# Interface replacements in a nanobody modelled against a CMP/dCMP-type deaminase

The target was a CMP/dCMP-type deaminase domain-containing protein from Actinomycetes.

Target sequence: MIRVAAQYLNPQELDSRVSGAVAAVIVSPEGDQFFGVSIDVPSSMGYCAEAGAIGAMITARETQIAQVVAVTRGDHGAIEVLPPCGRCREFMYQIDHRNVDAQVIVAADRAETLDSLLPLRWN

Starting nanobody, numbered sequentially along the chain: QVQLQESGGGLVQAGGSLRLSCAASGRTDGIESMGWYRQAPGKERELVATIFDGGILDYADSVRGRFTIARDNAKNTVYLQMNSLNPEDTAVYYCNALSYDDEEGRFYQYWGQGTQVTVSS

The predicted pose of the binder on its target:
């Protein structure tokens, strides 16, 4: 999954902001795959790469996540795994509460359930 | 194509143990993870445990400390050791594999046919 997500990295500078510097892949329990990249724009309108992948998933009328990873390219060119931010953890849960079982790759050598990443859920 | 065959299910008393096996066959070189899900009657299918390529483990909170997943890479077989079973563990247990096909550029989810585990009180 890490190598596949990295293929979608496409950093583009727009007015001193860089979109596409983070890429994510979601795989559904049915085997469908969805990709997103980070969007860095002013006025707090930016989105994490996971949000883009979720948008594609909802467009395809799917809400359930089996596996998810987000990656960036580090300063030395190596691919690095980024854990989801708190907003994206909540987003994955709120689209379908069954996503407590989503397997989130949080490092090259670590995976966690979404449940373990949201121990004190809002609902 | 990947084919998954489960075995080792059955009836056990509460507090007992079972060991499930799942053997993968076919095009197994693209497998990135193997694991177990379960579905009780009237409930949604839920994650139990997964082992990723490289030996990285992921457990549902409800089974952590009681269940252990392990993989025999030489045989493309994953095992689920289930200890301290209680009636709430009663379900059909499904083997799962996530695979990536480089030629198609696609992920595939493969599922076994399931094996019944019944825990009596």

All structures and binding outcomes described here were computed, not measured.

## The CDRs and their strand and loop partners

Predicted affinity after L57I+Q109A was greatly reduced relative to the baseline (the best design so far, here the starting sequence). In CDR3, Q109 had hydrogen-bonded to the target's S28 backbone and Q67 and rested against P29, E30 and G31, whereas L57 in CDR2 had only grazed target A111. The mutant had no reliable binding pose and was dropped. Alanine lacks glutamine's reach and amide, a plausible cause, although the replacements were not separated.

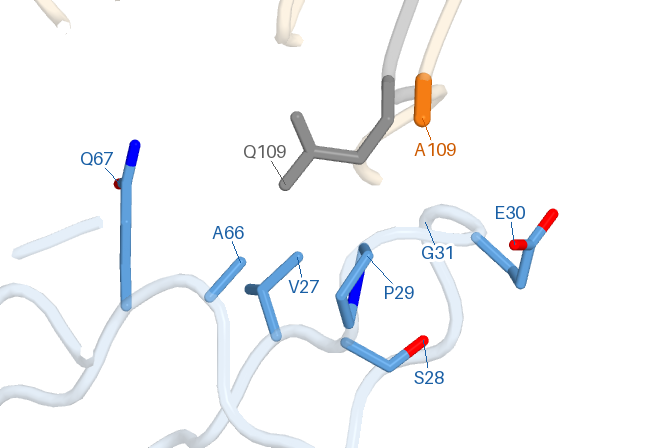
Q109A beside target S28, P29, E30, G31 and Q67, with the old side chain gray, the new one orange and target residues blue. Each close-up shows one of several predicted models, with close polar atoms joined by dashes; a bond that most other predictions lack is treated as absent in the text.

The M34I mutant's computed affinity was far lower than the baseline's. M34, in CDR1, had made no persistent target contact, so the contacts did not explain why the mutant could not be placed with confidence. A β-branched side chain may have disturbed the nanobody's own packing.

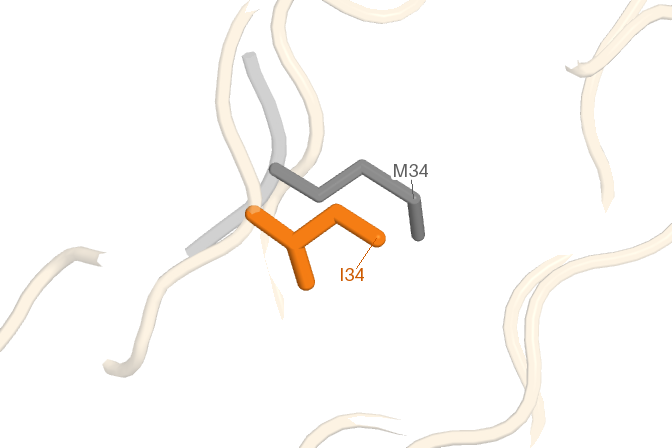
M34I, with no target residue close enough to be drawn.

With F52Y+R106K, binding was expected to decrease sharply, and no dependable complex emerged. F52 in CDR2 had lain against target Q103 and A111, while R106 in CDR3 had only brushed target D32 and Q33. Tyrosine added a hydroxyl that may have been hard to accommodate, but a contribution from the lysine could not be excluded.

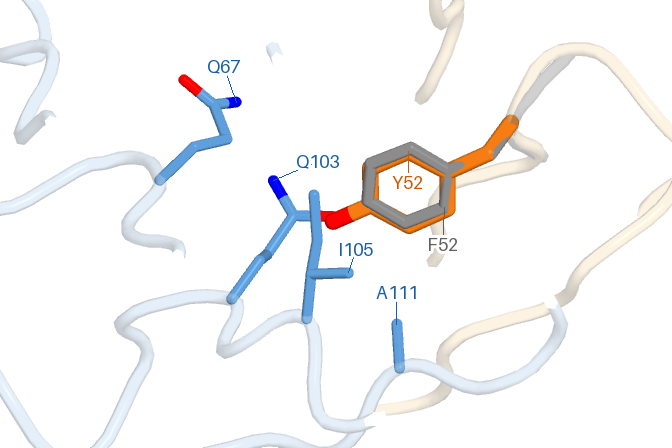
F52Y laid onto the earlier design's pose, near target Q67, Q103, I105 and A111.

When F52L was introduced alone, modelled binding declined steeply and the pose became uncertain. Leucine kept the position hydrophobic but removed the flat ring that had met target Q103 and A111, suggesting that shape mattered here as well as hydrophobicity.

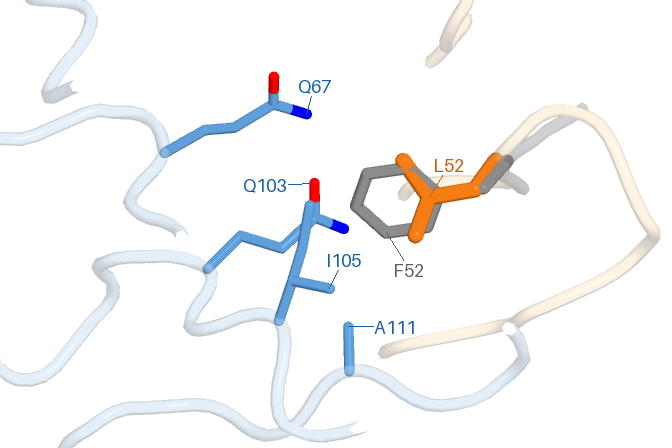
F52L near target Q67, Q103, I105 and A111.

I56K+L57F shifted predicted binding very unfavorably, leaving no credible pose. In CDR2, I56 had packed against target D109 and R110, with L57 at the edge of the contact. A lysine might have paired with D109 but would also have approached the positive R110, and phenylalanine added bulk next door. Neither effect was isolated, and the starting sequence remained the baseline.

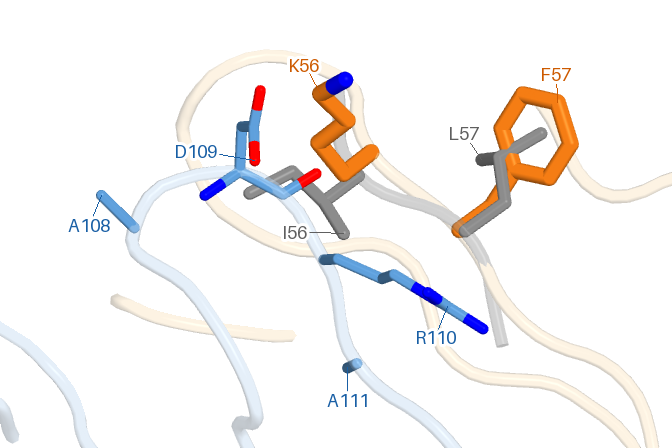
I56K+L57F laid onto the earlier design's pose, near target A108, D109, R110 and A111.

## Binder positions facing Q33, Q67, Q103 and the A111–T113 strand

The computed effect of D58S+G105L on binding was strongly favorable, and this mutant became the baseline. D58 in CDR2 had packed against target A111 and E112 and hydrogen-bonded to the T113 backbone, whereas serine only skimmed these residues. In CDR3, L105 kept the backbone hydrogen bond that glycine had made to target Q33, and binder E32 gained packing against target M1. Removing a negative charge beside E112 may have helped, as may restricting a flexible loop by replacing its glycine, but neither replacement could be credited individually.

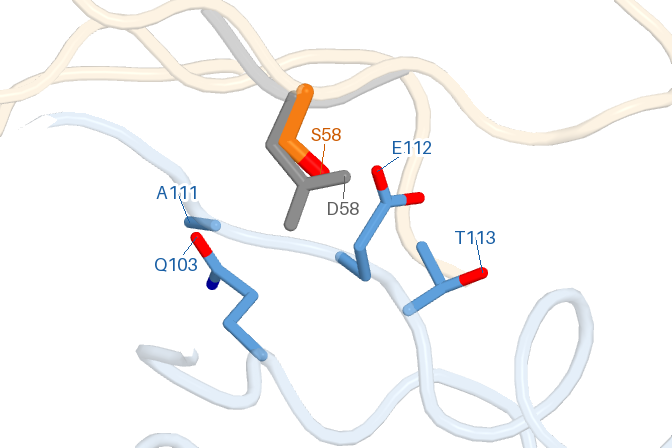
D58S beside target Q103, A111, E112 and T113.

Predicted affinity after F52I was greatly reduced, and the baseline was kept. Like leucine, isoleucine gave no trustworthy pose in place of the ring against target Q103 and A111. This strengthened the inference that an aliphatic side chain could not stand in for phenylalanine.

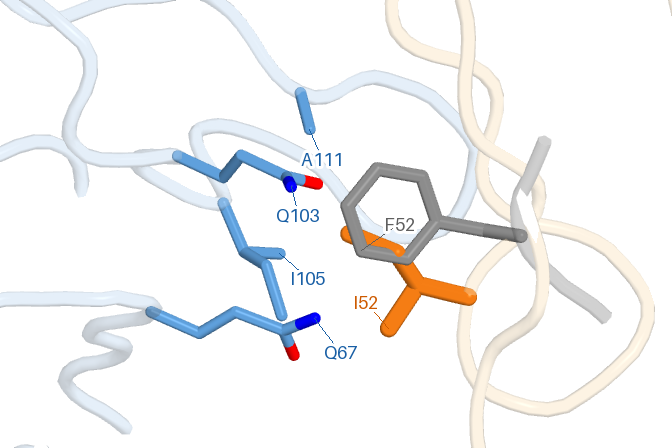
F52I near target Q67, Q103, I105 and A111.

The S33R+L98I mutant's modelled affinity was far below the baseline's, with no well-defined complex. L98 in CDR3 had packed against target M1 and Q67, and S33 in CDR1 had lightly touched that same Q67. A long arginine could have crowded the site, or isoleucine's branching could have spoiled the fit.

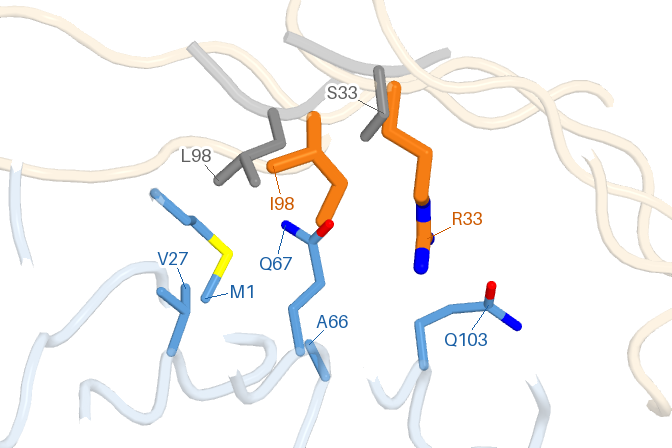
S33R+L98I near target M1, V27, A66, Q67 and Q103.

With S58L, binding was expected to increase, and the replacement was carried into the baseline. Where serine had made only glancing contact, leucine packed against target A111, E112 and T113 and reached Q103. Binder F52 also gained contact with target I105, although binder E32 lost its packing against M1. A larger, uncharged side chain apparently filled the space over these target strands without restoring a carboxylate next to E112.

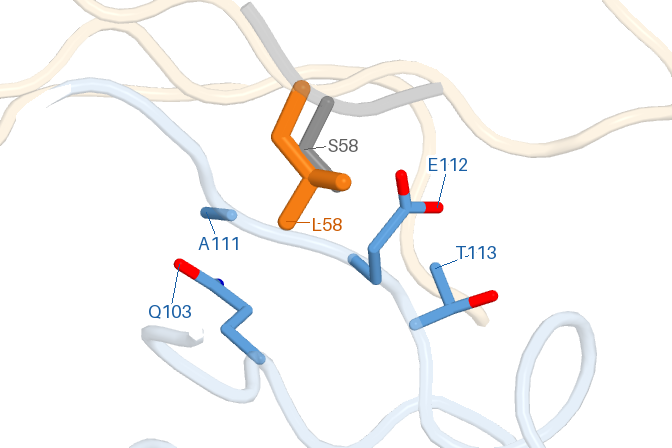
S58L beside target Q103, A111, E112 and T113.

## CDR3 and CDR2 along the N-terminal region, the P29 loop and Q103

When Q109Y was introduced, predicted binding declined. In this baseline, Q109 packed against target V27, P29, E30 and G31 and hydrogen-bonded to the S28 backbone and Q67. Tyrosine lay against only P29 and A66 and made neither bond, and binder W111 lost its hydrogen bond to the P29 backbone. New contacts from binder S33 and F52 to target Q67 did not compensate. The ring seemed to fit this loop less well than the slender amide.

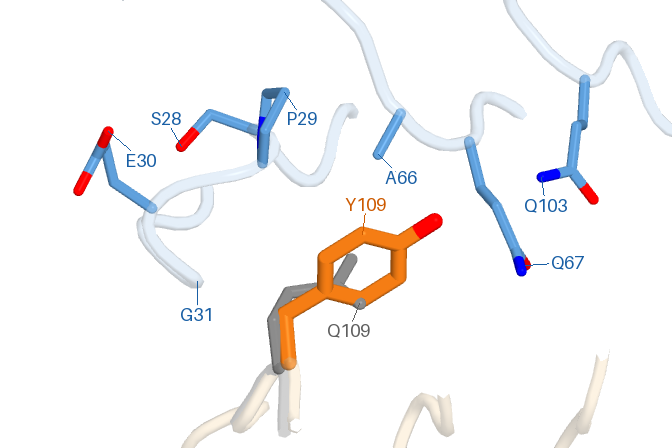
Q109Y near target S28, P29, E30, G31, A66 and Q67.

D102S left computed binding about where it was and was not adopted. D102 in CDR3 had formed a salt bridge with target R3, whereas serine made no lasting contact. The ion pair probably contributed little, as is common when charges remain exposed to water.

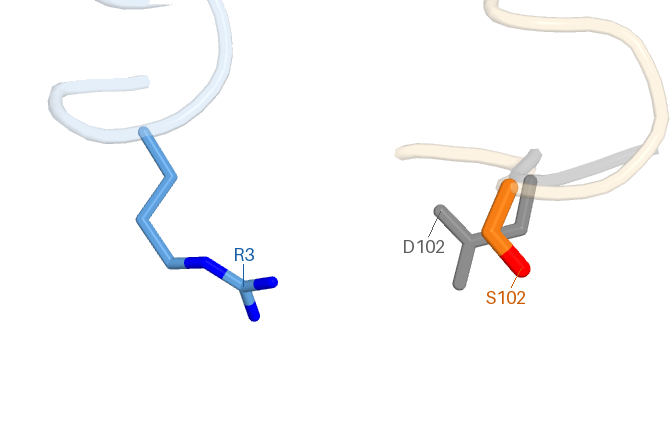
D102S near target R3.

The predicted effect of T50D+I56F on binding was strongly unfavorable, and the mutant could not be positioned reliably. In CDR2, T50 had both hydrogen-bonded to and packed against target Q103, while I56 had contacted target D109 and R110. Aspartate may have been costly to bury beside Q103, or phenylalanine too large for position 56; the pair did not distinguish these explanations.

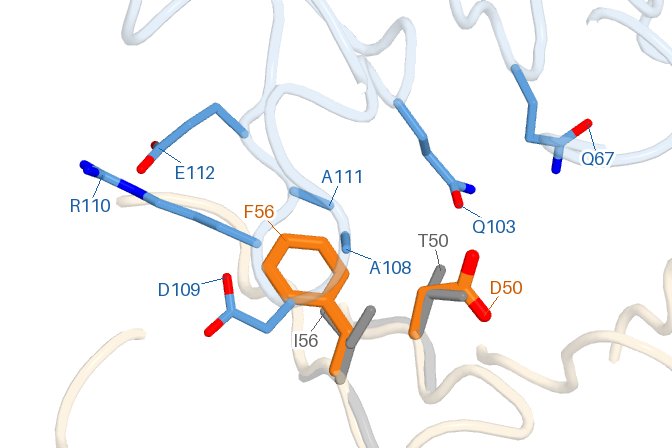
T50D+I56F laid onto the earlier design's pose, near target Q103, D109, R110 and A111.

Modelled affinity after Q109H was reduced. Histidine preserved the hydrogen bonds to the target's S28 backbone and Q67 and the packing against P29, but lost contact with V27, E30 and G31. Binder W111 again lost its bond to P29, while binder I56 gained contact with target A111. Hydrogen bonding at position 109 therefore appeared insufficient without glutamine's close fit along the loop.

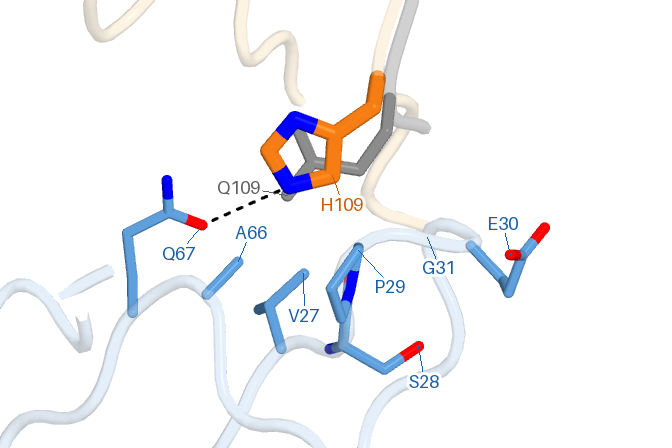
Q109H near target V27, S28, P29, E30, G31 and Q67.

The F107W+Q109F mutant's predicted affinity was much lower than the baseline's. In CDR3, tryptophan kept F107's packing against target M1, V4, V27 and Q33, added G31 and still hydrogen-bonded to Q33. F109, like tyrosine, met only P29 and A66, and binder S33 and F52 again picked up Q67. Elsewhere, the binder lost the E44 salt bridge to target R98, the L98 contact with M1 and the W111 bond to P29. The two larger side chains may have displaced the binder, though tryptophan's share was unknown.

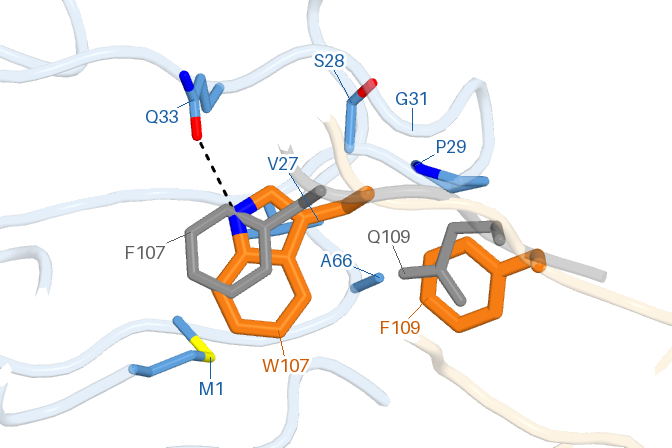
F107W+Q109F near target M1, V27, P29, G31, Q33 and A66.

## Packing and loop positions in CDR2 and CDR3

With F52L+F107N, binding was expected to decrease sharply, and no convincing pose was found. F52 had by now been packing against target Q103, I105 and A111, and F107 had covered the largely nonpolar patch around target M1, V4 and V27. A small, polar asparagine would seem ill-suited to that patch, but F52L alone had already been very damaging in the starting design, so the cost of F107N could not be assigned.

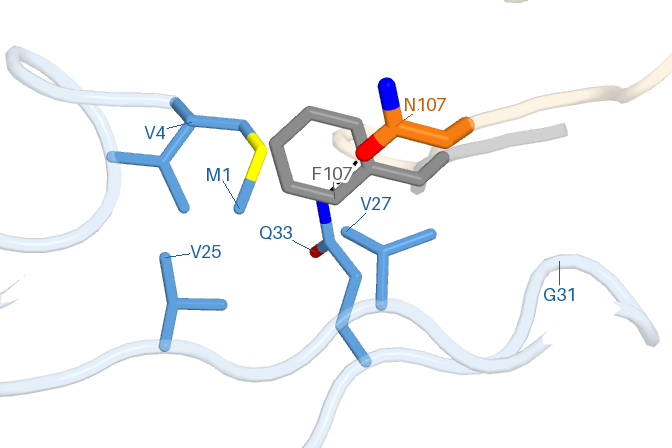
F107N near target M1, V4, V25, V27, G31 and Q33.

When L58A was introduced, computed binding declined steeply. Alanine retained contact with target A111 but no longer reached Q103, E112 or T113. New packing by binder F52 against Q67 and I56 against A111 did not offset this. The result supported the inference that leucine's bulk was useful here and that a neutral side chain alone was not enough.

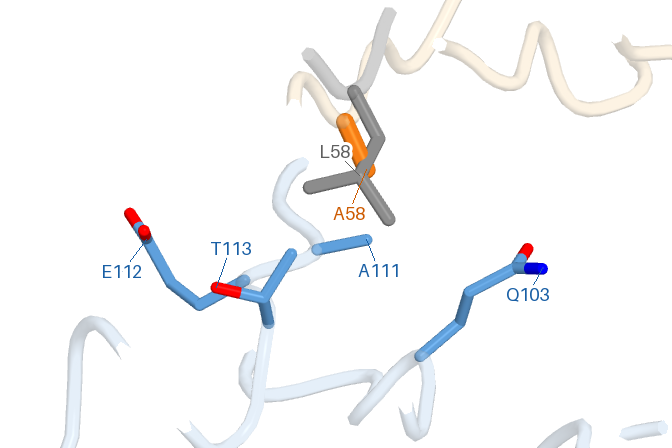
L58A beside target Q103, A111, E112 and T113.

L105G+Q109R shifted predicted binding unfavorably. The restored glycine kept the backbone hydrogen bond to target Q33. Arginine hydrogen-bonded to Q67 and the S28 and P29 backbones and packed against P29, but lost V27, E30 and G31. Binder S33 gained a bond to target Q67, while binder L98 lost contact with it. The thinner packing at position 109 echoed the histidine mutant, although the reversion at 105 may also have contributed.

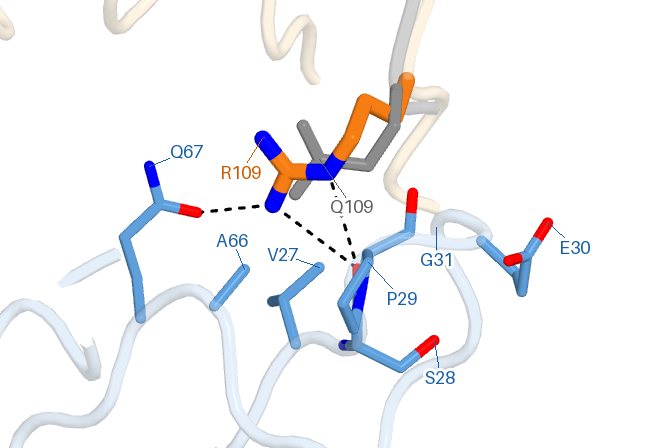
Q109R near target V27, S28, P29, E30, G31 and Q67.

The modelled effect of R106F on binding was unfavorable, and the baseline was retained. Arginine had only brushed target D32 and Q33, and phenylalanine grazed Q33 alone. Such marginal contacts explained little, though the mutant may have lost a loose attraction to D32 or exposed a hydrophobic ring to solvent.

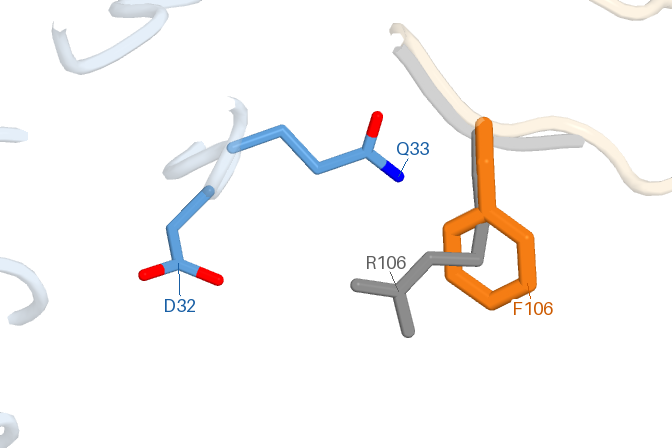
R106F near target D32 and Q33.

## The best design and the target's preferences

The best design overall carried D58L+G105L relative to the starting nanobody. Its predicted binding was far better than that of the start, and its interface was modelled with confidence.

Final sequence: QVQLQESGGGLVQAGGSLRLSCAASGRTDGIESMGWYRQAPGKERELVATIFDGGILLYADSVRGRFTIARDNAKNTVYLQMNSLNPEDTAVYYCNALSYDDEELRFYQYWGQGTQVTVSS

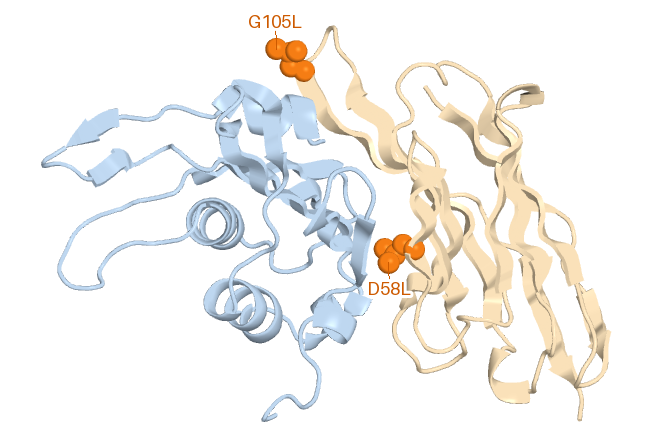
The whole final complex, with the target pale blue, the binder pale orange and the side chains at binder positions 58 and 105 shown as orange spheres.

The predictions favored three features most clearly: phenylalanine at binder position 52 against target Q103, I105 and A111; a sizeable nonpolar residue, leucine, at 58 across Q103 and A111–T113; and glutamine at 109, combining hydrogen bonds to the S28 backbone and Q67 with close packing along V27 and P29–G31.

The modelled interface also used binder F107 and L98 against the patch around target M1, I56 against D109 and R110, and Y37, L47 and T50 around Q103, with E44 pairing with target R98 and W111 bonding to the P29 backbone. These positions were changed only in combination or not at all, so their individual requirements remained open. L105 bonded to target Q33 through its backbone, and its side chain's value was never isolated. The salt bridge from binder D102 to target R3 appeared dispensable.

The predictions argued against aliphatic residues at binder position 52, small residues at 58 and rings at 109. They also favored keeping M34 and R106, whose replacement was costly despite little or no direct contact with the target.